# Reviewing a minibinder against a type I restriction enzyme R protein domain

The binder covers a surface formed by one helix near the target's N-terminus and a short loop and strand near its C-terminus. The middle of this patch is aromatic and aliphatic, and its rim is rich in lysine. The target is a type I restriction enzyme R protein N-terminal domain-containing protein from a marine sediment metagenome.

Target sequence: MNEKDIKEKLKKAIWNLFINQKDIFEFTPESGVTEWNLTHHLAFEIQKEFPEYQLDIELTKPSFNNRRPDIILHERQTHNNNFLVIEVKCQKSPLNDINKIKDYWFDYPLRYKFGASTNIENLHKYNITIIKNQDRNSKREE

Starting 80-residue binder: MSKEELAALFFKDLTVGFDEFLAELAKEDSTDDQARDKAHVYGTMFLDEWEKEHAGFDARDVGNAAYDYVMSRIDEFLAQ

Backbone model:
């Protein structure tokens, strides 16, 4: 599965979020709906597109200096199948999410294969950036 | 109007709108990835506007079929 395939699956999940749960966006600007609420509903739709992985949200991992990725697709109890880490924002996407993925989630010991920066402002305004962990292909000694 | 009649009208209107969307897209220098993104956004916008204009319509009744339609149309366009 490559970056294009991942992006298309995430786009389908966003489409399903808009169709099935559109009213969460009607409350977001005025009701104070948190990124957690968006992340939860989006994660439900994402799991449908990646049935081969275990999905967890906001899971604190001690090996990351207790940092918390928004959504991960992995195999529990191992670092040998860390597939995709997704950062979710309700506002315009800053470069900070891309740097966070590269600096924290791609690095030893977790070495996620892919990262996604997903920015969802409303039904018609979203952006998905997929990045591949290039260092996993170098077969570094570790 | 029945759910079936609303769905048929929806796809009729979507077909006209998407034909116009593709005509405008053909004038642009979009990559395949950009074109697919634009088609996806067009579909969500069309559904949202159409639902607001048609009492008794529920986007959930056509959502999966509309996704398949939009993505198949853009893939066909890009394959020529």

All structures and outcomes here are model-based predictions, and none has been tested experimentally.

Target W15, F18 and I19 form the hydrophobic middle, with L123, H124 and Y126 alongside and K7, E8, K11, K12 and K22 around the edge. The binder meets them with its second and third helices. Every binder residue discussed lies between positions 33 and 71, and all other numbers belong to the target. Each step is built on and compared with the current lead, initially the starting design.

## 1. M45L/A66D

Honestly, the M45L/A66D mutant looks like a step backward in the model. In the lead, M45 rests against target H124 and A66 grazes W15. The mutant cannot be placed reliably, so its contacts are unknown. Aspartate may be a poor neighbor for the indole, but the leucine could also be responsible.

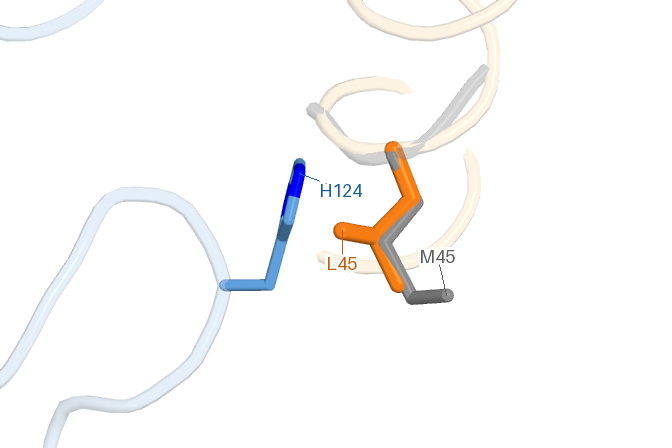
M45L near target H124, overlaid on the earlier design's pose, with the old side chain gray, the new one orange and target residues blue. In every panel, a dashed line is a polar contact in that particular model; the text counts only contacts that most of the models share.

## 2. D37E/G63E

Predicted binding after D37E/G63E: reduced, tentatively. D37 forms salt bridges with target K7 and K11, and the G63 backbone hydrogen-bonds to W15. The mutant has no dependable binding geometry. D37E keeps its charge, whereas G63E adds a charged side chain at a close backbone approach, making it the likelier suspect.

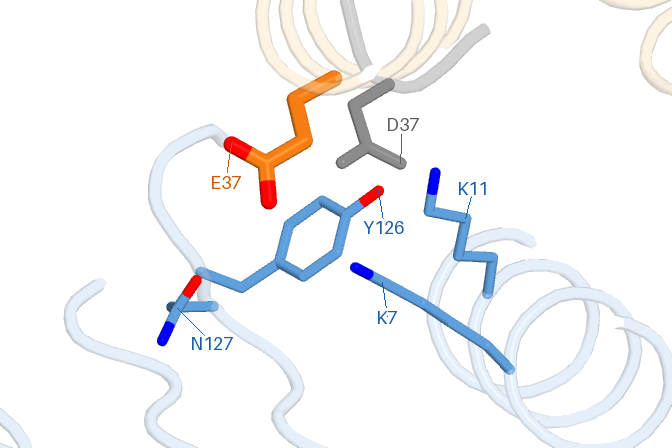
D37E with target K7, K11, Y126 and N127.

## 3. V70I/M71Y

V70I/M71Y is predicted to be unfavorable for this target. V70 and M71 only brush target W15 and E8, respectively. Larger side chains could in principle close those gaps, but the model settles on no clear arrangement, leaving the loss unexplained.

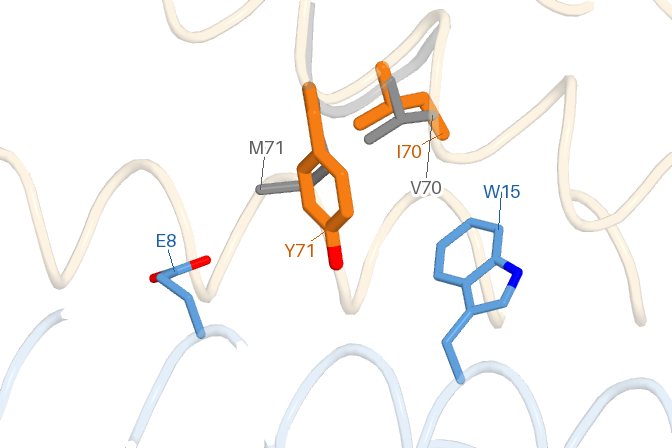
M71Y and V70I near target E8 and W15, overlaid on the earlier design's pose.

## 4. Q34E/M45E

The Q34E/M45E mutant looks like a large improvement in the model and becomes the current lead. Position 34 has no stable target contact before or after, and E45 lies against target H124 as methionine did. Elsewhere, binder T44 gains contact with I19 and V70 with W15.

Extra negative charge may suit this lysine-rich surface, and glutamate may be a better partner for the histidine. No new salt bridge appears, however, and neither mutation can be credited alone.

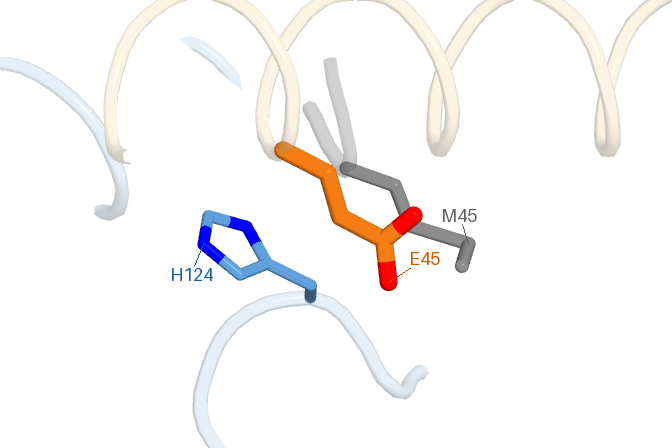
M45E beside target H124.

## 5. D37M/N64H

Predicted binding after D37M/N64H: sharply reduced. Methionine cannot preserve the lead's salt bridge from D37 to target K11, and histidine adds bulk where N64 skims K12 and N16. The resulting complex is too uncertain to interpret, though the missing charge is a plausible cause.

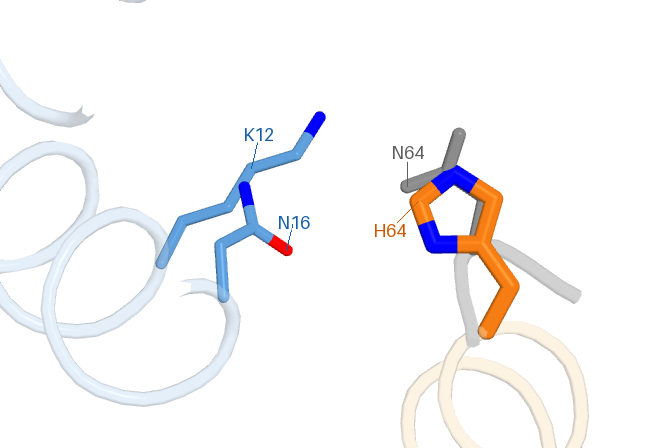
N64H with target K12 and N16.

## 6. D33E/E45Q

D33E/E45Q is predicted to be strongly unfavorable. E33 keeps the salt bridge to target K7 and adds packing against it, while Q45 still touches H124. Binder D48 gains contact with F18 but loses its hydrogen bond to H124, and both T44 and L47 lose I19. Neutralizing position 45 may shift the second helix, although D33E could contribute.

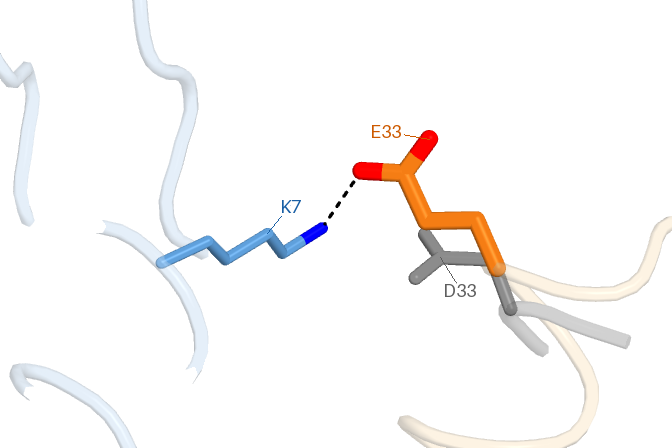
D33E beside target K7.

## 7. E45L/E51N

In the model, E45L/E51N looks like a long step backward. L45 stays against target H124, but N51 only grazes K22, where E51 made a salt bridge. The T44 contact with I19 and the D48 hydrogen bond to H124 disappear again. Removing two acids probably loosens this end of the interface.

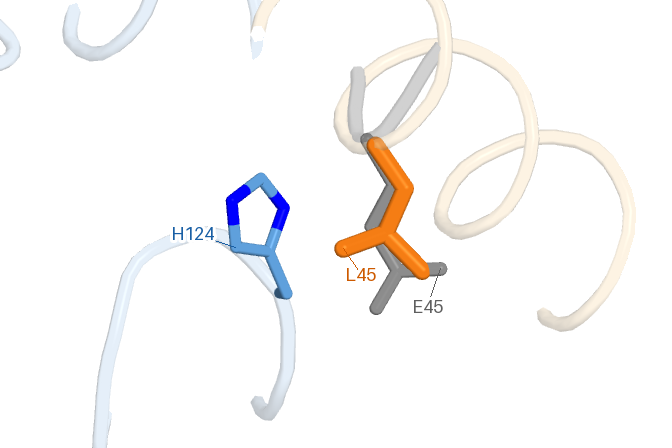
E45L beside target H124.

## 8. T44S/E51H

Predicted binding after T44S/E51H: much reduced. S44 retains contact with target W15 and the hydrogen bond to H124, but loses F18 and I19, suggesting that threonine's methyl group fills useful space. H51 gives up the K22 salt bridge, and binder L47 and V70 both lose W15. Either the packing or the charge could account for the drop.

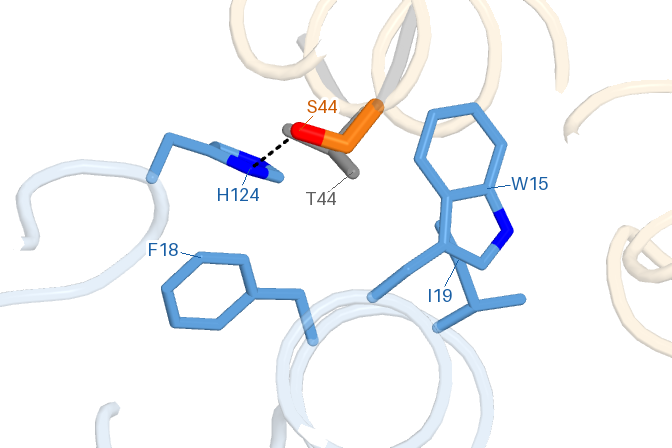
T44S with target W15, F18, I19 and H124.

## 9. H40V/G63Y

For H40V/G63Y, the prediction is strongly unfavorable. H40 sits against target K11, W15 and Y126, hydrogen-bonding to the K11 backbone and to Y126. Valine probably leaves part of that space empty, while tyrosine may crowd the close approach of G63 to W15. No reliable complex emerges to test either idea.

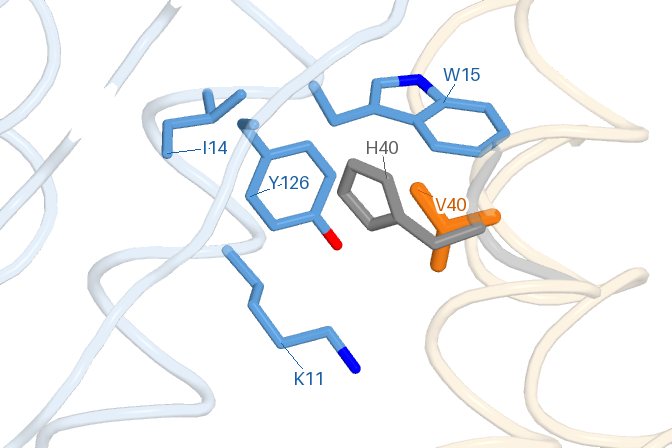
H40V near target K11, I14, W15 and Y126, overlaid on the earlier design's pose.

## 10. H40T/Y67M

Honestly, H40T/Y67M looks like a major predicted setback. It removes two rings that contact target W15: H40, and Y67, which also lies against K12. The mutant's placement is uncertain. A short threonine and a flexible methionine likely cannot reproduce those broad, flat surfaces.

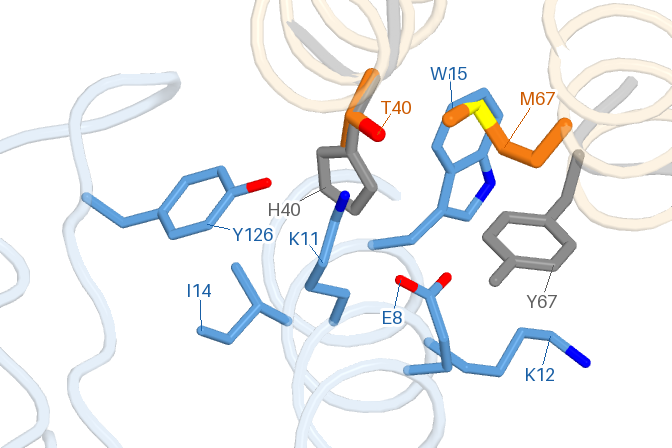
H40T and Y67M near target E8, K11, K12, I14, W15 and Y126, overlaid on the earlier design's pose.

## 11. T44N/V70Q

Predicted binding after T44N/V70Q: greatly reduced. In the lead, T44 touches target W15, F18 and I19, and V70 touches W15. Both become polar amides, which plausibly suit this hydrophobic patch poorly. The model gives no trustworthy view of their contacts.

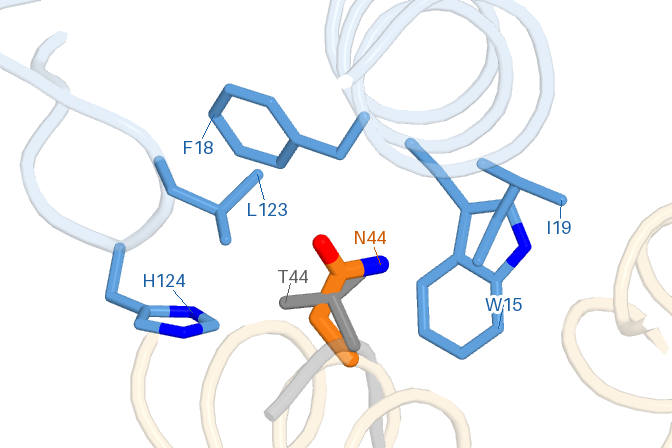
T44N with target W15, F18, I19, L123 and H124.

## 12. E45Q/L47K

E45Q/L47K comes out strongly unfavorable in the model, with no well-defined binding mode. The acid beside target H124 is neutralized, and the leucine covering W15 and I19 becomes a lysine. A positive charge seems ill suited to a greasy patch bordered by target lysines.

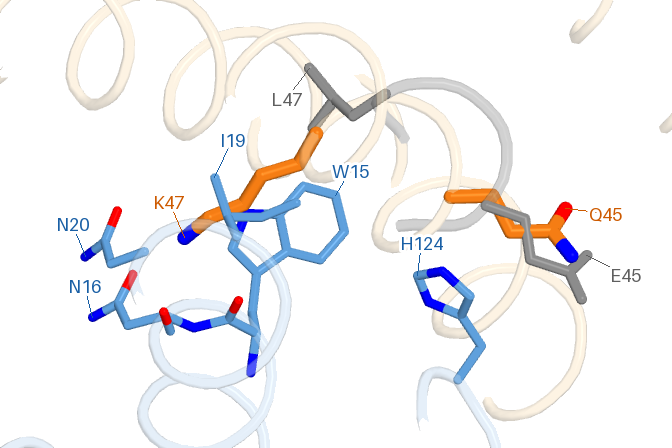
E45Q and L47K near target W15, N16, I19, N20 and H124, overlaid on the earlier design's pose.

## 13. V41F/Y67I

The V41F/Y67I mutant looks far worse in the prediction. V41 only skims target H124 and Y126, while Y67 lies against K12 and W15. Phenylalanine may be too large for its site, and isoleucine lacks tyrosine's flat face. Without a reliable placement, both explanations remain guesses.

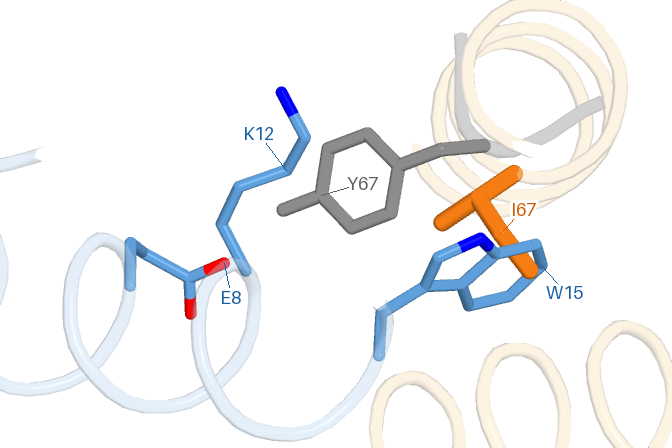
Y67I near target E8, K12 and W15, overlaid on the earlier design's pose.

## 14. E45S/Y67I

Predicted binding after E45S/Y67I: again much reduced, with the complex poorly defined. Y67I now fares badly with a different partner, which strengthens the case for a ring against target K12 and W15. It is not conclusive, because serine also removes charge and reach beside H124.

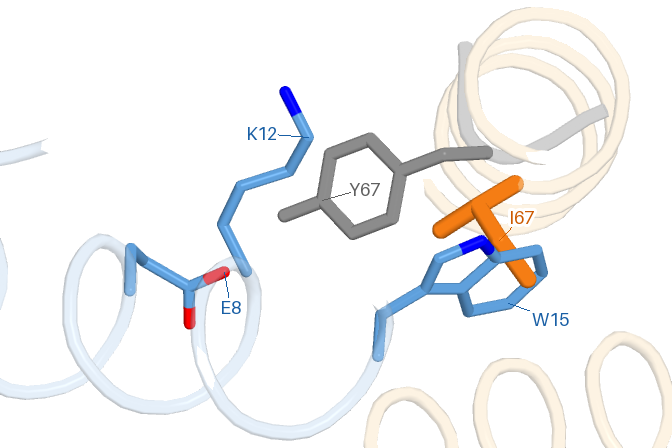
Y67I from this variant near target E8, K12 and W15, overlaid on the earlier design's pose.

## 15. H40F/M71H

H40F/M71H is predicted to be favorable and becomes the current lead. F40 gives up histidine's hydrogen bonds, keeps target K11, W15 and Y126, and also reaches I14 and F18. H71 hydrogen-bonds to E8, which methionine only brushed. Binder D37 picks up a hydrogen bond to Y126, while R36 loses both its salt bridge with E8 and its unfavorable proximity to K11.

Phenylalanine appears to fill a mostly hydrophobic pocket while other residues take over the polar contacts. The gain belongs to the pair, since neither mutation is tried alone.

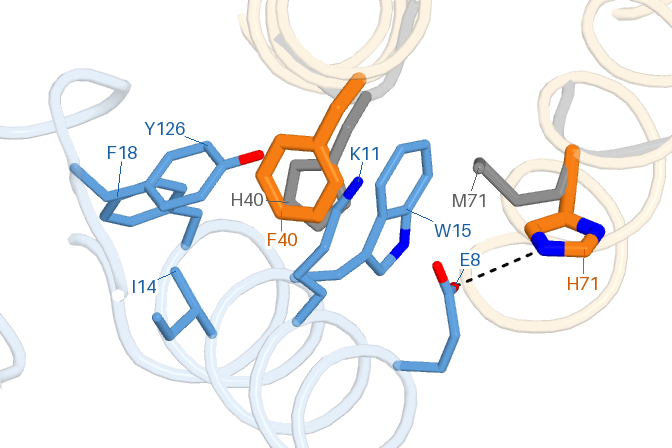
H40F and M71H with target E8, K11, I14, W15, F18 and Y126.

## 16. E51V/A59K

Honestly, E51V/A59K looks like a large step backward in the model. Where A59 grazed target I19, K59 lies against I19 and K22 and hydrogen-bonds to the F18 backbone. Binder R60 also gains I19, and D37 a salt bridge to K7.

However, V51 leaves the interface, and the salt bridges to K22 from both positions 51 and 48 are gone. T44 loses I19 and L47 loses W15. The new contacts apparently cannot repay these losses.

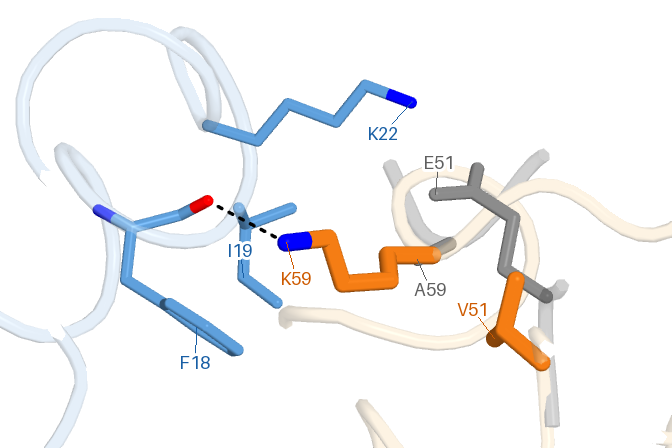
A59K and E51V with target F18, I19 and K22.

## 17. E45F/Y67L

Predicted binding after E45F/Y67L: sharply reduced. A bulky ring replaces the acid beside target H124, and leucine replaces the ring against K12 and W15. The model cannot position the mutant with confidence. The result fits the earlier losses at both positions without separating them.

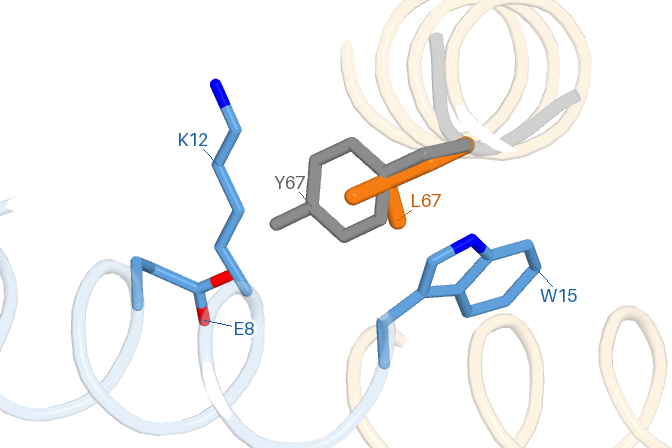
Y67L near target E8, K12 and W15, overlaid on the earlier design's pose.

## 18. E45K/L47G

E45K/L47G is computed to be strongly unfavorable. K45 still touches target H124, but G47 loses leucine's contacts with W15 and I19. Binder D48 loses its hydrogen bond and packing with H124, and T44 loses I19. Charge reversal, lost hydrophobic surface and glycine's tendency to destabilize helices may all contribute.

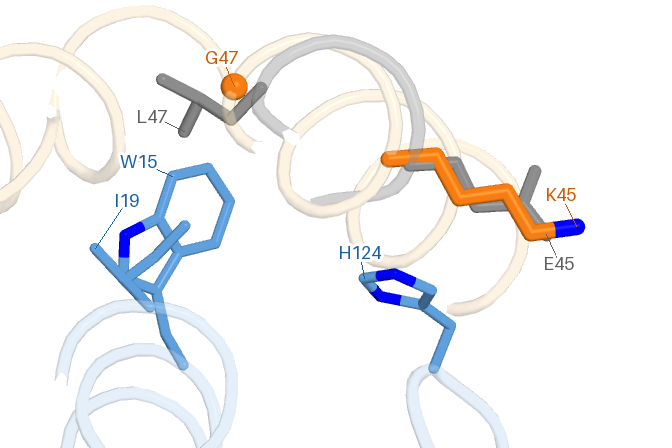
L47G and E45K with target W15, I19 and H124.

## 19. G63V/A66I

The G63V/A66I mutant looks like a large predicted setback. V63 keeps the backbone hydrogen bond to target W15 and adds contact with I19, while I66 presses against W15, which alanine only grazed. Binder T44 gains packing with H124, but L47 loses W15. These contacts do not readily explain so large a drop, though two β-branched residues may strain the helix or crowd the tryptophan.

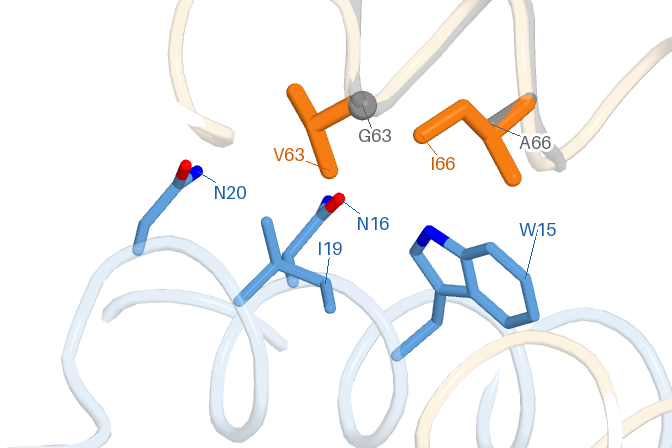
G63V and A66I with target W15, N16, I19 and N20.

## The resulting design

The best design is the lead from step 15, carrying Q34E/H40F/M45E/M71H. It is predicted to bind far better than the starting design, and its modelled interface is confident.

Final sequence: MSKEELAALFFKDLTVGFDEFLAELAKEDSTDDEARDKAFVYGTEFLDEWEKEHAGFDARDVGNAAYDYVHSRIDEFLAQ

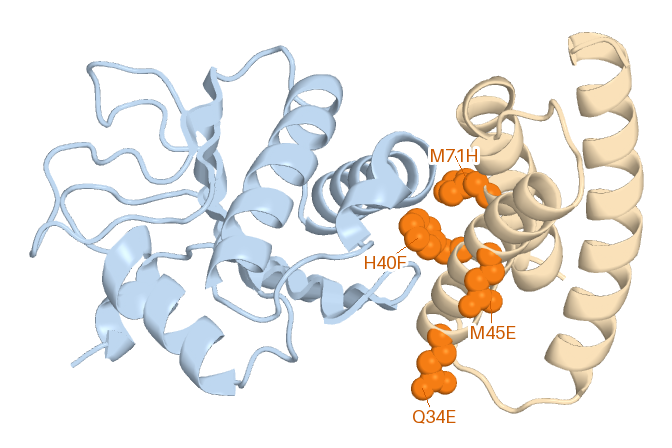
The final complex, with the target pale blue, the binder pale orange and side chains that differ from the start as orange spheres.

## What this target wants

The predictions favor a binder that surrounds target W15. On the second helix, that means an aromatic ring at 40, reaching toward I14 and F18, threonine at 44, combining hydrophobic contact with a hydrogen bond to H124, and leucine at 47, covering W15 and I19. The third helix contributes glycine at 63, tyrosine at 67 and valine at 70.

At the rim, the favored design pairs acids with target lysines: D37 with K11, and D48 and E51 with K22. It also places E45 beside H124, and every variant replacing that glutamate fares much worse. Hydrogen bonds from N64 to K12 and H71 to E8, and contact between R60 and N20, complete the edge.

The predictions argue against removing those acids, shrinking the rings at 40 and 67, putting amides or charges at the hydrophobic center, and enlarging position 63. Added contacts are a poor guide when existing ones are lost. Because every step changes two residues, these preferences are inferences from pairs of mutations.